Target: ASCH domain-containing protein from Chlorobiaceae

Target sequence, numbered from 1 along the chain: MDFSEFVLAFHEQIKVGSIFRNPKKGDSTVMSVKNGKVRYKREESNFYISIEVLYQAYSTFIGRKMSTKDLKAYKPEIFDQNGTPPGHGCNTTFLLCVLVEMNLARSIEGKGVSGDPFFVIIDSY

Starting nanobody, numbered the same way: EVQLLESGGGLVQAGDSLRLSCAASGRTSSIKVMGWFRQAPGKEREFVAAIRLRRGSTYYADSVKGRFTISRDNAKNTVYLQMNSLKPEDTAIYYCAAIRAIIVTPDFRDADIDYWGQGTQVTVSS

A model of the two together, with the target as the first chain:
Amino acid sequence: MDFSEFVLAFHEQIKVGSIFRNPKKGDSTVMSVKNGKVRYKREESNFYISIEVLYQAYSTFIGRKMSTKDLKAYKPEIFDQNGTPPGHGCNTTFLLCVLVEMNLARSIEGKGVSGDPFFVIIDSY
Amino acid sequence: EVQLLESGGGLVQAGDSLRLSCAASGRTSSIKVMGWFRQAPGKEREFVAAIRLRRGSTYYADSVKGRFTISRDNAKNTVYLQMNSLKPEDTAIYYCAAIRAIIVTPDFRDADIDYWGQGTQVTVSS
């Protein structure tokens, strides 16, 4: 789908107050969606990611496997706590959760360990 | 503040069918996933089946695939487990389970469950 379609589908399917059970442990709660940016809370910390970045990752990996490792390499300033400037690893799993909820991927797979990172296979439809 | 009430358990013979029901009450709008776990005597509670209430996606343990079917009636806040071709090893207490978070993995673990029912006994005689 194109960006305009993605934004509409995002607003339809990802609501403020939505709780995602993270693949490893804990929850991520959507706190606000404002000016094209999502604020979500994990435990006591708030994180931010733009809908545009979510789309860019989706579009780049459409029809392919996309892992948390792939995302850290793709945009470390968003996804890699070791990036320059540092991103946030939580953004990787949040993006995967969003794509599954939007029915653009079936489920998050992998064990979330070295050599077997969390991933999705993004549908090409 | 969600209550789950199972019904439909009983004693049946191997090869028979049985249908379990689980009605949710209280703050049911917060529930995203409902399903069934079971616990045989002396064993750990194990996943049986689950359904995502919004999308209707279903998930089954390998031991029950092709024999059990989970379904939902969202208007009644109820899920059903149709159990066909029952075997003595299906004998267990069956627990309804509900999750208020969106589950995005194929794994359904005890630790992910927010609400449990009291359980209903299913006994399959040989």
């Amino acid at each position: 789908m194109d960006f305009s379609e993605f934004v509409l589908a995002f607003h339809e399917q990802i609501k403020v107050g939505s709780i995602f059970r993270n693949p490893k442990k804990g929850d991520s709660t959507v706190m606000s969606v404002k000016n094209g940016k999502v604020r979500y809370k994990r435990e006591e910390s708030n994180f931010y990611i733009s809908i545009e970045v979510l789309y860019q990752a989706y579009s780049t990996f459409i029809g392919r496997k996309m892992s948390t490792k792939d995302l850290k390499a793709y945009k470390p300033e968003i996804f890699d706590q070791n990036g320059t400037p540092p991103g946030h690893g939580c953004n990787t799993t949040f993006l995967l959760c969003v794509l599954v909820e939007m029915n653009l991927a079936r489920s998050i797979e992998g064990k979330g360990v070295s050599g077997d990172p969390f991933f999705v296979i993004i549908d090409s439809y | 503040e969600v209550q789950l009430l199972e019904s439909g358990g009983g004693l049946v013979q191997a090869g028979d069918s049985l249908r379990l029901s689980c009605a949710a009450s209280g703050r049911t709008s917060s529930i995203k996933v409902m399903g069934w776990f079971r616990q045989a005597p002396g064993k750990e509670r194990e996943f049986v089946a689950a359904i995502r209430l919004r999308r209707g996606s279903t998930y089954y343990a390998d031991s029950v695939k092709g024999r059990f079917t989970i379904s939902r009636d969202n208007a009644k806040n109820t899920v059903y487990l149709q159990m066909n071709s029952l075997k003595p090893e299906d004998t267990a207490i069956y627990y309804c389970a509900a999750i208020r978070a969106i589950i995005v993995t194929p794994d359904f673990r005890d630790a992910d469950i927010d609400y449990w029912g009291q359980g209903t006994q299913v006994t399959v005689s040989s």

Every structure and every change in binding described here comes from computation; none has been measured.

## Variant 1

Q: The starting design is the reference. The mutations are lysine in place of Arg55 (CDR2) and, in CDR3, isoleucine in place of Ala101, phenylalanine in place of Ile102 and phenylalanine in place of Val104. Arg55 hydrogen-bonds to target Gln13 and the backbone of Glu101, and packs on Asn103. Ala101 packs on target Ile19 and Arg21. Ile102 pairs backbone to backbone with those two and packs on Phe20 and Glu101. Val104 packs on Cys97, Val100 and Ile108, with a backbone pairing to Ile108. Do larger CDR3 side chains help?

A: The variant is predicted to bind more weakly, so the reference stays. The model finds no reliable placement for it, so new contacts can't be read. Added bulk at closely packed positions may be crowding the interface.

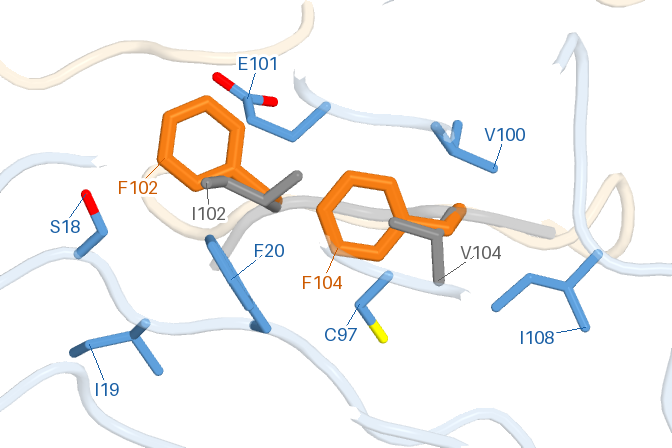
Phenylalanine in place of Val104 and of Ile102 (old side chains gray, new ones orange), near target Phe20, Cys97, Val100 and Ile108 (blue). Throughout, dashed lines are the polar contacts of just the one model drawn; some don't hold up in repeat predictions, and the text doesn't count them.

## Variant 2

Q: Four CDR3 mutations meet the same reference: aspartate in place of Ile99, aspartate in place of Pro106, glutamate in place of Arg109 and phenylalanine in place of Asp112. The first three residues make only slight contact: Ile99 with target Arg21, Pro106 with Ser107 and Ile108, Arg109 with Asn22, Pro23 and Lys24. Asp112 hydrogen-bonds to Arg21 through its own backbone. How does the exchange of charges fare?

A: It scores far below the reference, which is kept. Again the binding pose is uncertain. Losing the acid at 112, close to the positive Arg21, may contribute, but four mutations arrive together and none can be singled out.

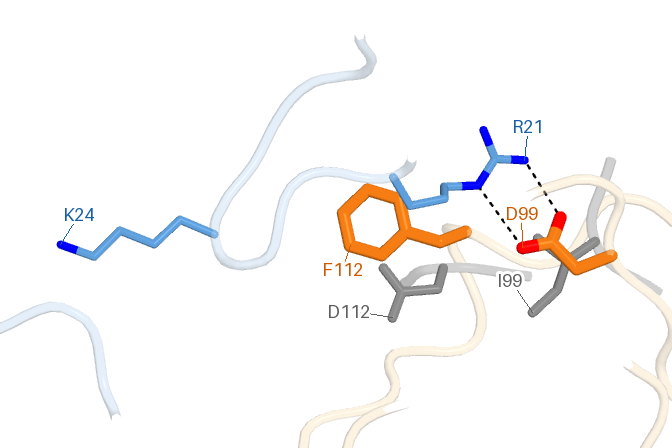
Phenylalanine in place of Asp112 and aspartate in place of Ile99, with target Arg21 and Lys24.

## Variant 3

Q: Isoleucine in place of Arg52 (CDR2) joins leucine in place of Ile102 and glutamate in place of Asp114 (both CDR3). In the reference, still the starting design, Arg52 only grazes target Val100, Ile102 packs on Phe20 and Glu101 besides its backbone pairing, and Asp114 forms a salt bridge with Arg21. Two of these swaps look conservative. Are they harmless?

A: The predicted effect is strongly negative, and the reference holds. No trustworthy set of new contacts emerges. One possible factor is the loss of Arg52's positive charge near the acidic Glu101; the other two swaps can't be cleared of blame.

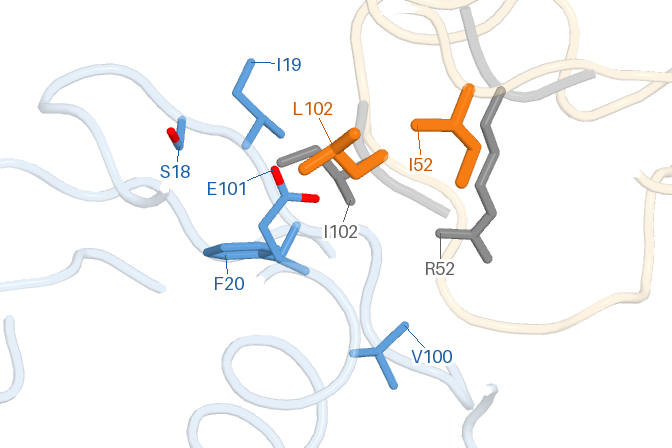
Leucine in place of Ile102 and isoleucine in place of Arg52, with target Phe20, Val100 and Glu101.

## Variant 4

Q: Three CDR3 mutations are tried on the starting design: glycine in place of Arg100, which lightly touches target Ile19; leucine in place of Ile102, the residue paired with Ile19 and Arg21; and lysine in place of Val104, which packs on Cys97, Val100 and Ile108. Can position 104 take a charge?

A: By the score this variant is far inferior, and the reference is unchanged. Its pose can't be trusted in detail. A likely contributor is lysine's charge, poorly suited to the largely nonpolar surroundings of position 104.

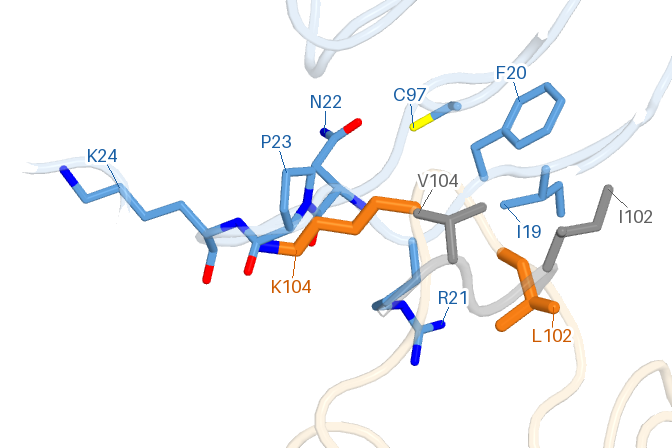
Leucine in place of Ile102 and lysine in place of Val104, laid onto the earlier design's pose, with target Phe20, Arg21 and Cys97.

## Variant 5

Q: Neighbouring CDR3 positions change together: threonine in place of Val104, aspartate in place of Thr105 and aspartate in place of Pro106. In the starting design, Val104 packs on target Cys97, Val100 and Ile108, Thr105 packs on Pro23, and Pro106 lightly touches Ser107 and Ile108. Is a more polar stretch welcome?

A: There is a predicted loss, plain rather than large, and the starting design remains the reference. The model doesn't settle on a dependable pose. Two new negative charges facing mostly uncharged target residues may be the problem; threonine's own effect stays hidden.

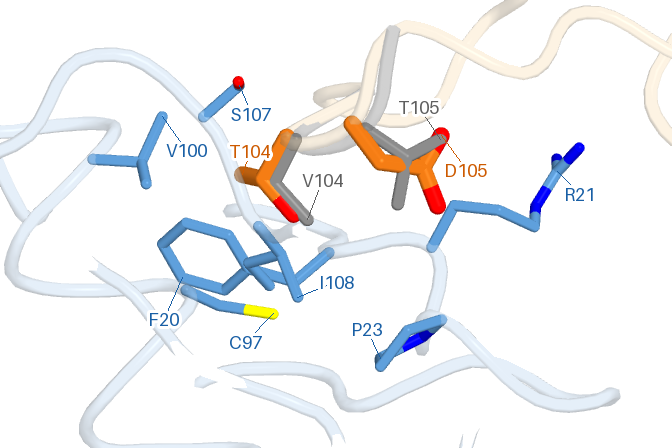
Threonine in place of Val104 and aspartate in place of Thr105, with target Pro23, Cys97, Val100 and Ile108.

## Variant 6

Q: Threonine replaces Val104 again, now with threonine in place of Val33 (CDR1) and asparagine in place of Arg55 (CDR2). Val33 has no lasting contact with the target. Arg55 bonds to target Gln13 and the Glu101 backbone and packs on Asn103, while Val104 keeps its place against Cys97, Val100 and Ile108. Is giving up an arginine affordable?

A: This variant is predicted to bind more tightly and becomes the reference. Asn55 hydrogen-bonds to and packs on Asn103, and Thr104 repeats every contact of Val104. Elsewhere, Arg52 gains a salt bridge with Glu101, Arg54 a hydrogen bond to Glu101's backbone, and Thr58 one from its own backbone to Arg106; Asp114 loses its salt bridge with Arg21. Perhaps the smaller Asn55 leaves more room for its arginine neighbours, though the three mutations share the credit.

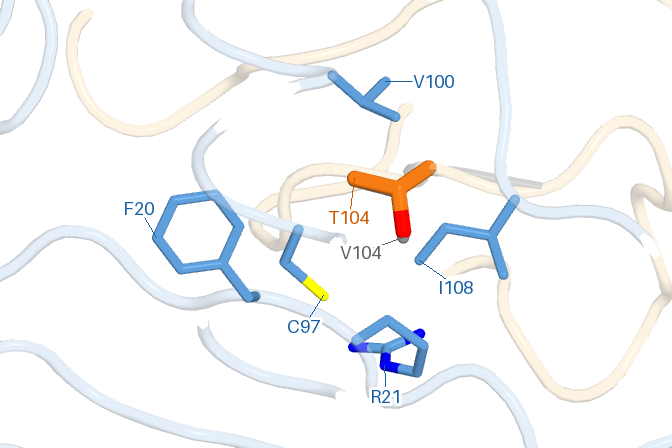
Threonine in place of Val104, with target Cys97, Val100 and Ile108.

## Variant 7

Q: The new reference receives tyrosine in place of Ser57 (CDR2), and serine in place of Ile103, lysine in place of Thr104 and phenylalanine in place of Pro106 (CDR3). Ser57 brushes target Asn103, Ile103 packs on Arg21, Thr104 packs on Cys97, Val100 and Ile108, and Pro106 packs on the target's Glu109. What follows?

A: It scores far below the reference, so Variant 6 stands. The predicted pose is too unsure to interpret. Lysine's charge again faces the nonpolar patch around position 104, a plausible but unisolated cause.

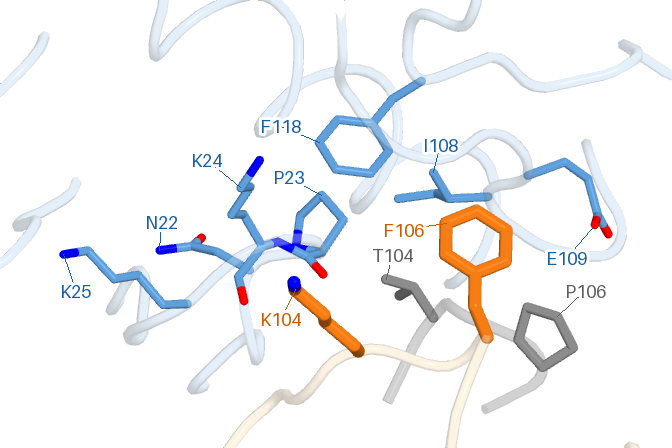
Lysine in place of Thr104 and phenylalanine in place of Pro106, laid onto the earlier design's pose, with target Lys24, Ile108 and Glu109.

## Variant 8

Q: Four gentle CDR3 mutations are made to Variant 6: leucine in place of Ile99, serine in place of Thr105, valine in place of Phe108 and serine in place of Ala111. Ile99 grazes target Arg21 and Thr105 packs on Pro23; Phe108 and Ala111 have no steady target contact. Can such modest changes matter?

A: A large predicted gain makes this the reference. Leu99 still only grazes Arg21, Ser105 now packs on Ile108, and positions 108 and 111 remain without steady contact. Arg52 gains a hydrogen bond to Asn103 and Tyr59 packs on Ser107, while Asn55 and Ile103 lose packing on Asn103 and Arg21 respectively. These modest shifts don't fully explain so large a gain, and the four mutations can't be separated.

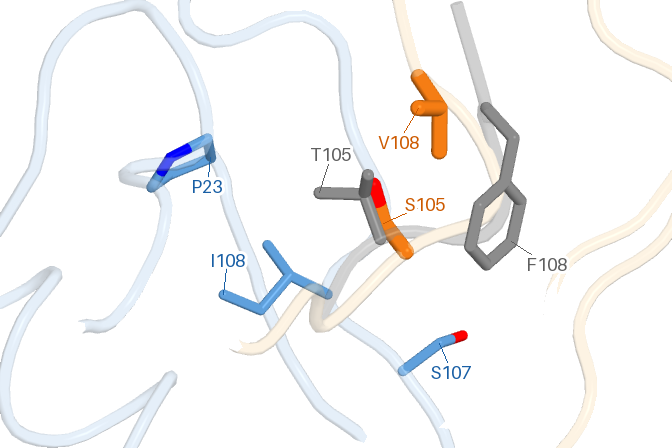
Serine in place of Thr105 and valine in place of Phe108, with target Pro23, Ser107 and Ile108.

## Variant 9

Q: Valine in place of Thr33 and valine in place of Thr104 restore two starting residues. With them come serine in place of Asn55 and phenylalanine in place of Asp112. In the reference, Thr33 is free of the target, Asn55 hydrogen-bonds to Asn103, and Thr104 packs on Cys97, Val100 and Ile108. Asp112 packs on Arg21, bonds to it through its backbone and forms a salt bridge with it. Does the interface hold?

A: The predicted effect is strongly negative, and Variant 8 remains the reference. Val104 keeps all of threonine's contacts, but Ser55 merely grazes Asn103. Phe112 retains the packing and backbone bond without the salt bridge, as expected of an uncharged side chain. Arg54's bond to the Glu101 backbone and Tyr59's packing on Ser107 also disappear.

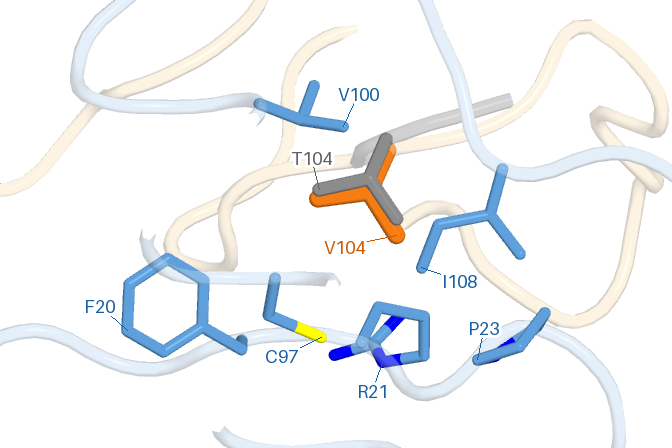
Valine in place of Thr104, with target Cys97, Val100 and Ile108.

## Variant 10

Q: Back on Variant 8, CDR3 takes phenylalanine in place of Leu99, threonine in place of Ala101 and serine in place of Arg109. Leu99 grazes target Arg21, Ala101 packs on Ile19 and Arg21, and Arg109 hydrogen-bonds to the backbone of Lys24. Which way does this go?

A: Far more weakly is how this variant is predicted to bind; the reference is retained. Its contacts can't be assigned with confidence. Serine is much shorter than arginine and may not reach Lys24, but the other two mutations could matter as much.

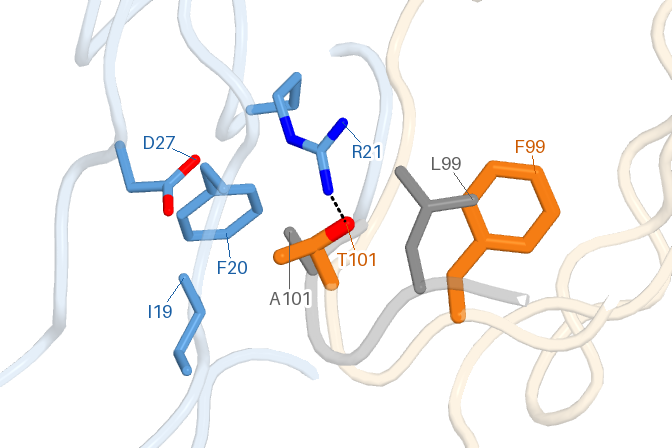
Threonine in place of Ala101 and phenylalanine in place of Leu99, with target Ile19, Phe20 and Arg21.

## Variant 11

Q: Variant 8 is given valine in place of Thr33 (CDR1), valine in place of Leu53 (CDR2), and phenylalanine in place of Asp112 with glutamate in place of Ile113 (CDR3). Only Asp112 has steady target contact, all of it with Arg21, including a salt bridge. Can an acid one position along stand in?

A: By the score it is greatly inferior, and Variant 8 carries on. With no dependable pose, whether Glu113 meets Arg21 is unknown. The result hints that moving the negative charge is a poor substitute for Asp112, without proving it.

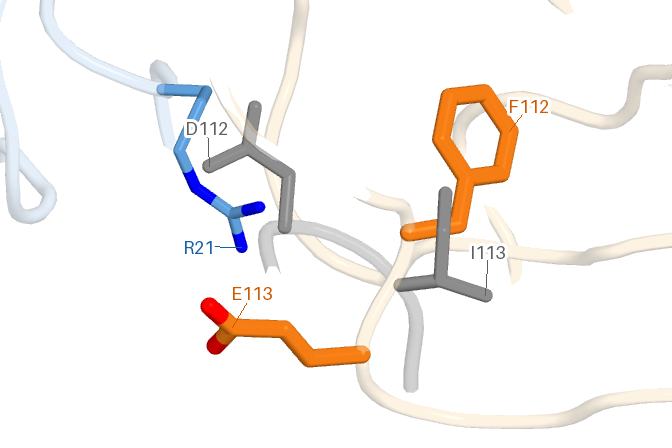
Phenylalanine in place of Asp112 and glutamate in place of Ile113, laid onto the earlier design's pose, with target Arg21.

## Variant 12

Q: The mutations to Variant 8 are tyrosine in place of Arg52 (CDR2), and valine in place of Ile102 and isoleucine in place of Asp112 (CDR3). Arg52 packs on target Val100, bonds to its backbone and to Asn103, and forms a salt bridge with Glu101. Ile102 pairs with Ile19 and Arg21 and packs on Phe20 and Glu101. Asp112 forms its salt bridge with Arg21. Are these contacts replaceable?

A: A large loss is predicted, leaving the reference as it was. No clear replacement contacts can be read from the model. Both new residues at 52 and 112 are uncharged, so neither can restore its salt bridge, a likely part of the loss.

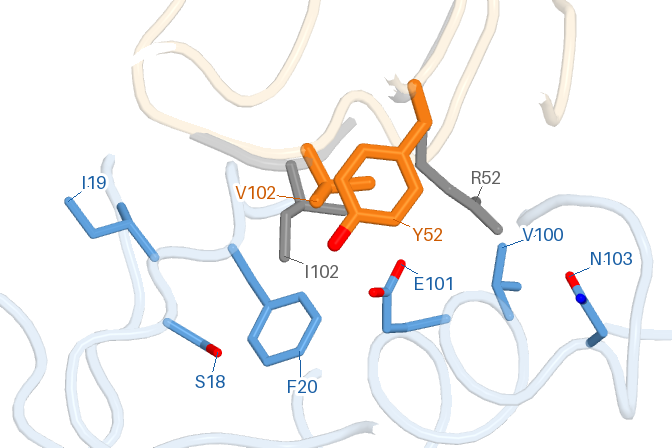
Valine in place of Ile102 and tyrosine in place of Arg52, laid onto the earlier design's pose, with target Phe20, Val100, Glu101 and Asn103.

## Variant 13

Q: Variant 8 now takes asparagine in place of Arg52, histidine in place of Asn55 and tyrosine in place of Arg100. Arg52 engages target Val100, Glu101 and Asn103, Asn55 hydrogen-bonds to Asn103, and Arg100 barely meets Ile19. Is a polar residue at 52 enough?

A: This variant scores far below the reference, which doesn't change. The model is unsure how it would sit. Asparagine is polar but lacks the positive charge that pairs with Glu101, a probable weakness; the changes at 55 and 100 confound the test.

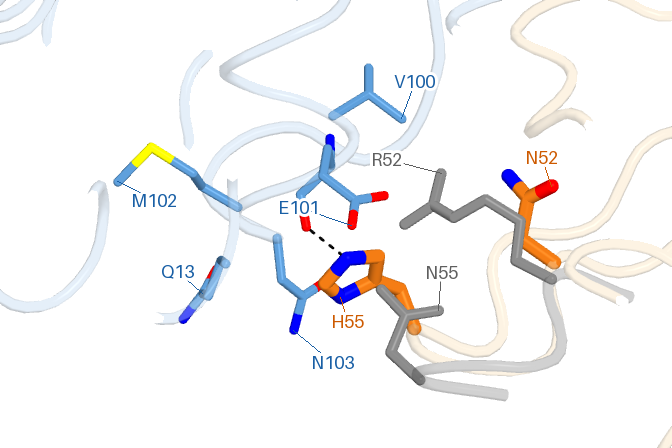
Histidine in place of Asn55 and asparagine in place of Arg52, with target Val100, Glu101 and Asn103.

## Variant 14

Q: Serine in place of Asn55, asparagine in place of Arg109, phenylalanine in place of Asp112 and glutamate in place of Ile113 are combined on Variant 8. Asn55 bonds to target Asn103, Arg109 to the backbone of Lys24, and Asp112 to Arg21; Ile113 has no steady contact. Could the acid at 113 compensate?

A: The predicted effect is negative, and large; Variant 8 persists. Glu113 does form a salt bridge with Arg21, Ser105 bonds to Ile108's backbone, and Ser111 bonds to Arg21 through its own backbone. Yet Ser55 and Phe112 make only slight contact, Asn109 makes none, and Ala101 no longer packs on Arg21. The new salt bridge apparently doesn't offset the combined losses.

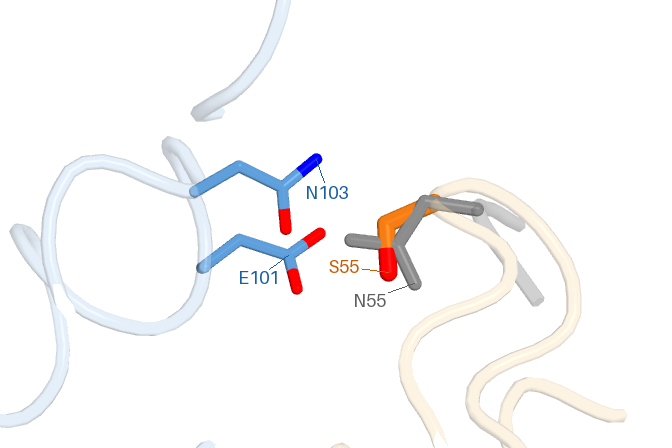
Serine in place of Asn55, with target Glu101 and Asn103.

## Variant 15

Q: Three small CDR3 residues are placed in Variant 8: glycine in place of Ala101, alanine in place of Ser105 and threonine in place of Asp112. Ala101 packs on target Ile19 and Arg21, Ser105 packs on Ile108, and Asp112 holds Arg21 with a salt bridge. Is trimming tolerated?

A: It is predicted to bind far more weakly, so the reference survives. No firm pose supports a contact-by-contact account. Threonine's lack of charge would cost the salt bridge with Arg21, one likely contributor among three.

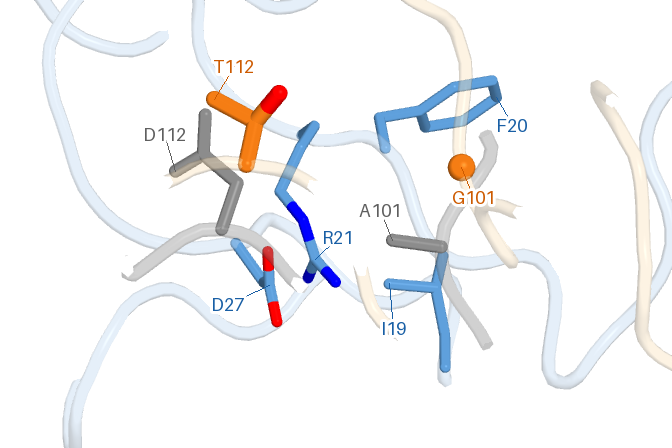
Glycine in place of Ala101 and threonine in place of Asp112, with target Ile19, Phe20 and Arg21.

## Variant 16

Q: Valine in place of Thr33, valine in place of Thr104 and phenylalanine in place of Asp112 are made to Variant 8, this time with Asn55 untouched. Thr33 is away from the target, Thr104 packs on Cys97, Val100 and Ile108, and Asp112 packs on, bonds to and forms a salt bridge with Arg21. Does keeping Asn55 rescue the combination?

A: No: the score again falls far below that of Variant 8. Val104 matches threonine's contacts, and Phe112 keeps its packing and backbone bond but has no charge for a salt bridge. Tyr59 also loses its bond to the Arg106 backbone. The missing salt bridge is a reasonable suspect, though the two valines are not excluded.

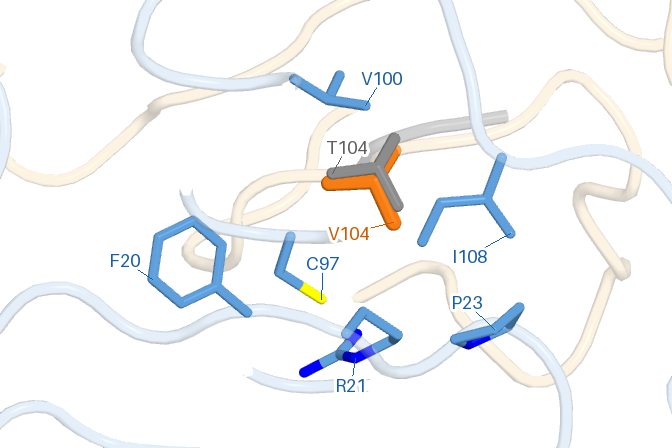
Valine in place of Thr104, with target Cys97, Val100 and Ile108.

## The best design

Variant 8 is the overall best, predicted to bind far more tightly than the starting design, with moderate confidence in its modelled interface.

Final sequence: EVQLLESGGGLVQAGDSLRLSCAASGRTSSIKTMGWFRQAPGKEREFVAAIRLRNGSTYYADSVKGRFTISRDNAKNTVYLQMNSLKPEDTAIYYCAALRAIITSPDVRDSDIDYWGQGTQVTVSS

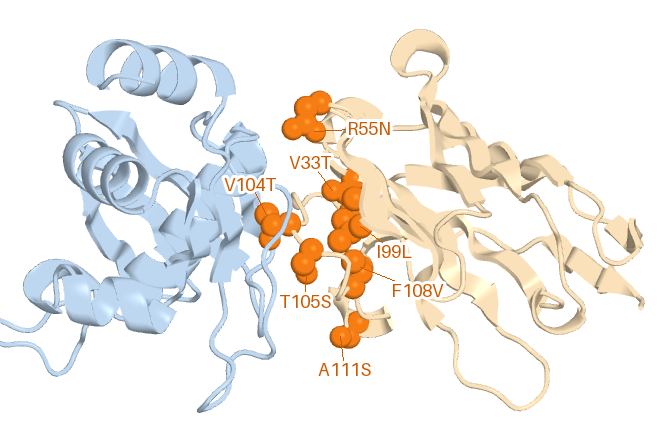
The whole final complex, with the target pale blue, the binder pale orange and the side chains that differ from the start as orange spheres.

## What this target wants from a binder

The predictions favor positive charge facing target Glu101 and negative charge facing target Arg21. Arg52 and Arg54 serve the first need in CDR2. Isoleucine, tyrosine and asparagine at 52 all appear in large predicted losses, while 54 is never tested. Asp112 serves the second: phenylalanine, isoleucine and threonine there all accompany large losses, though always alongside other mutations.

At 55, asparagine belongs to the best design and bonds to target Asn103; lysine, serine and histidine all occur in losing combinations. At 104, a small uncharged residue suits the patch of Cys97, Val100 and Ile108. Valine and threonine make the same contacts, so the contacts don't say which is better, but lysine is best avoided and phenylalanine looks doubtful.

Ala101 and Ile102 are safest kept, since every substitution tried there sits in a losing set. Ser105 fits the best design, whereas aspartate and alanine at 105 come with losses. Arg109, with its reach to the backbone of Lys24, also merits keeping. Because no mutation is tested alone, these are preferences to build on, not settled rules.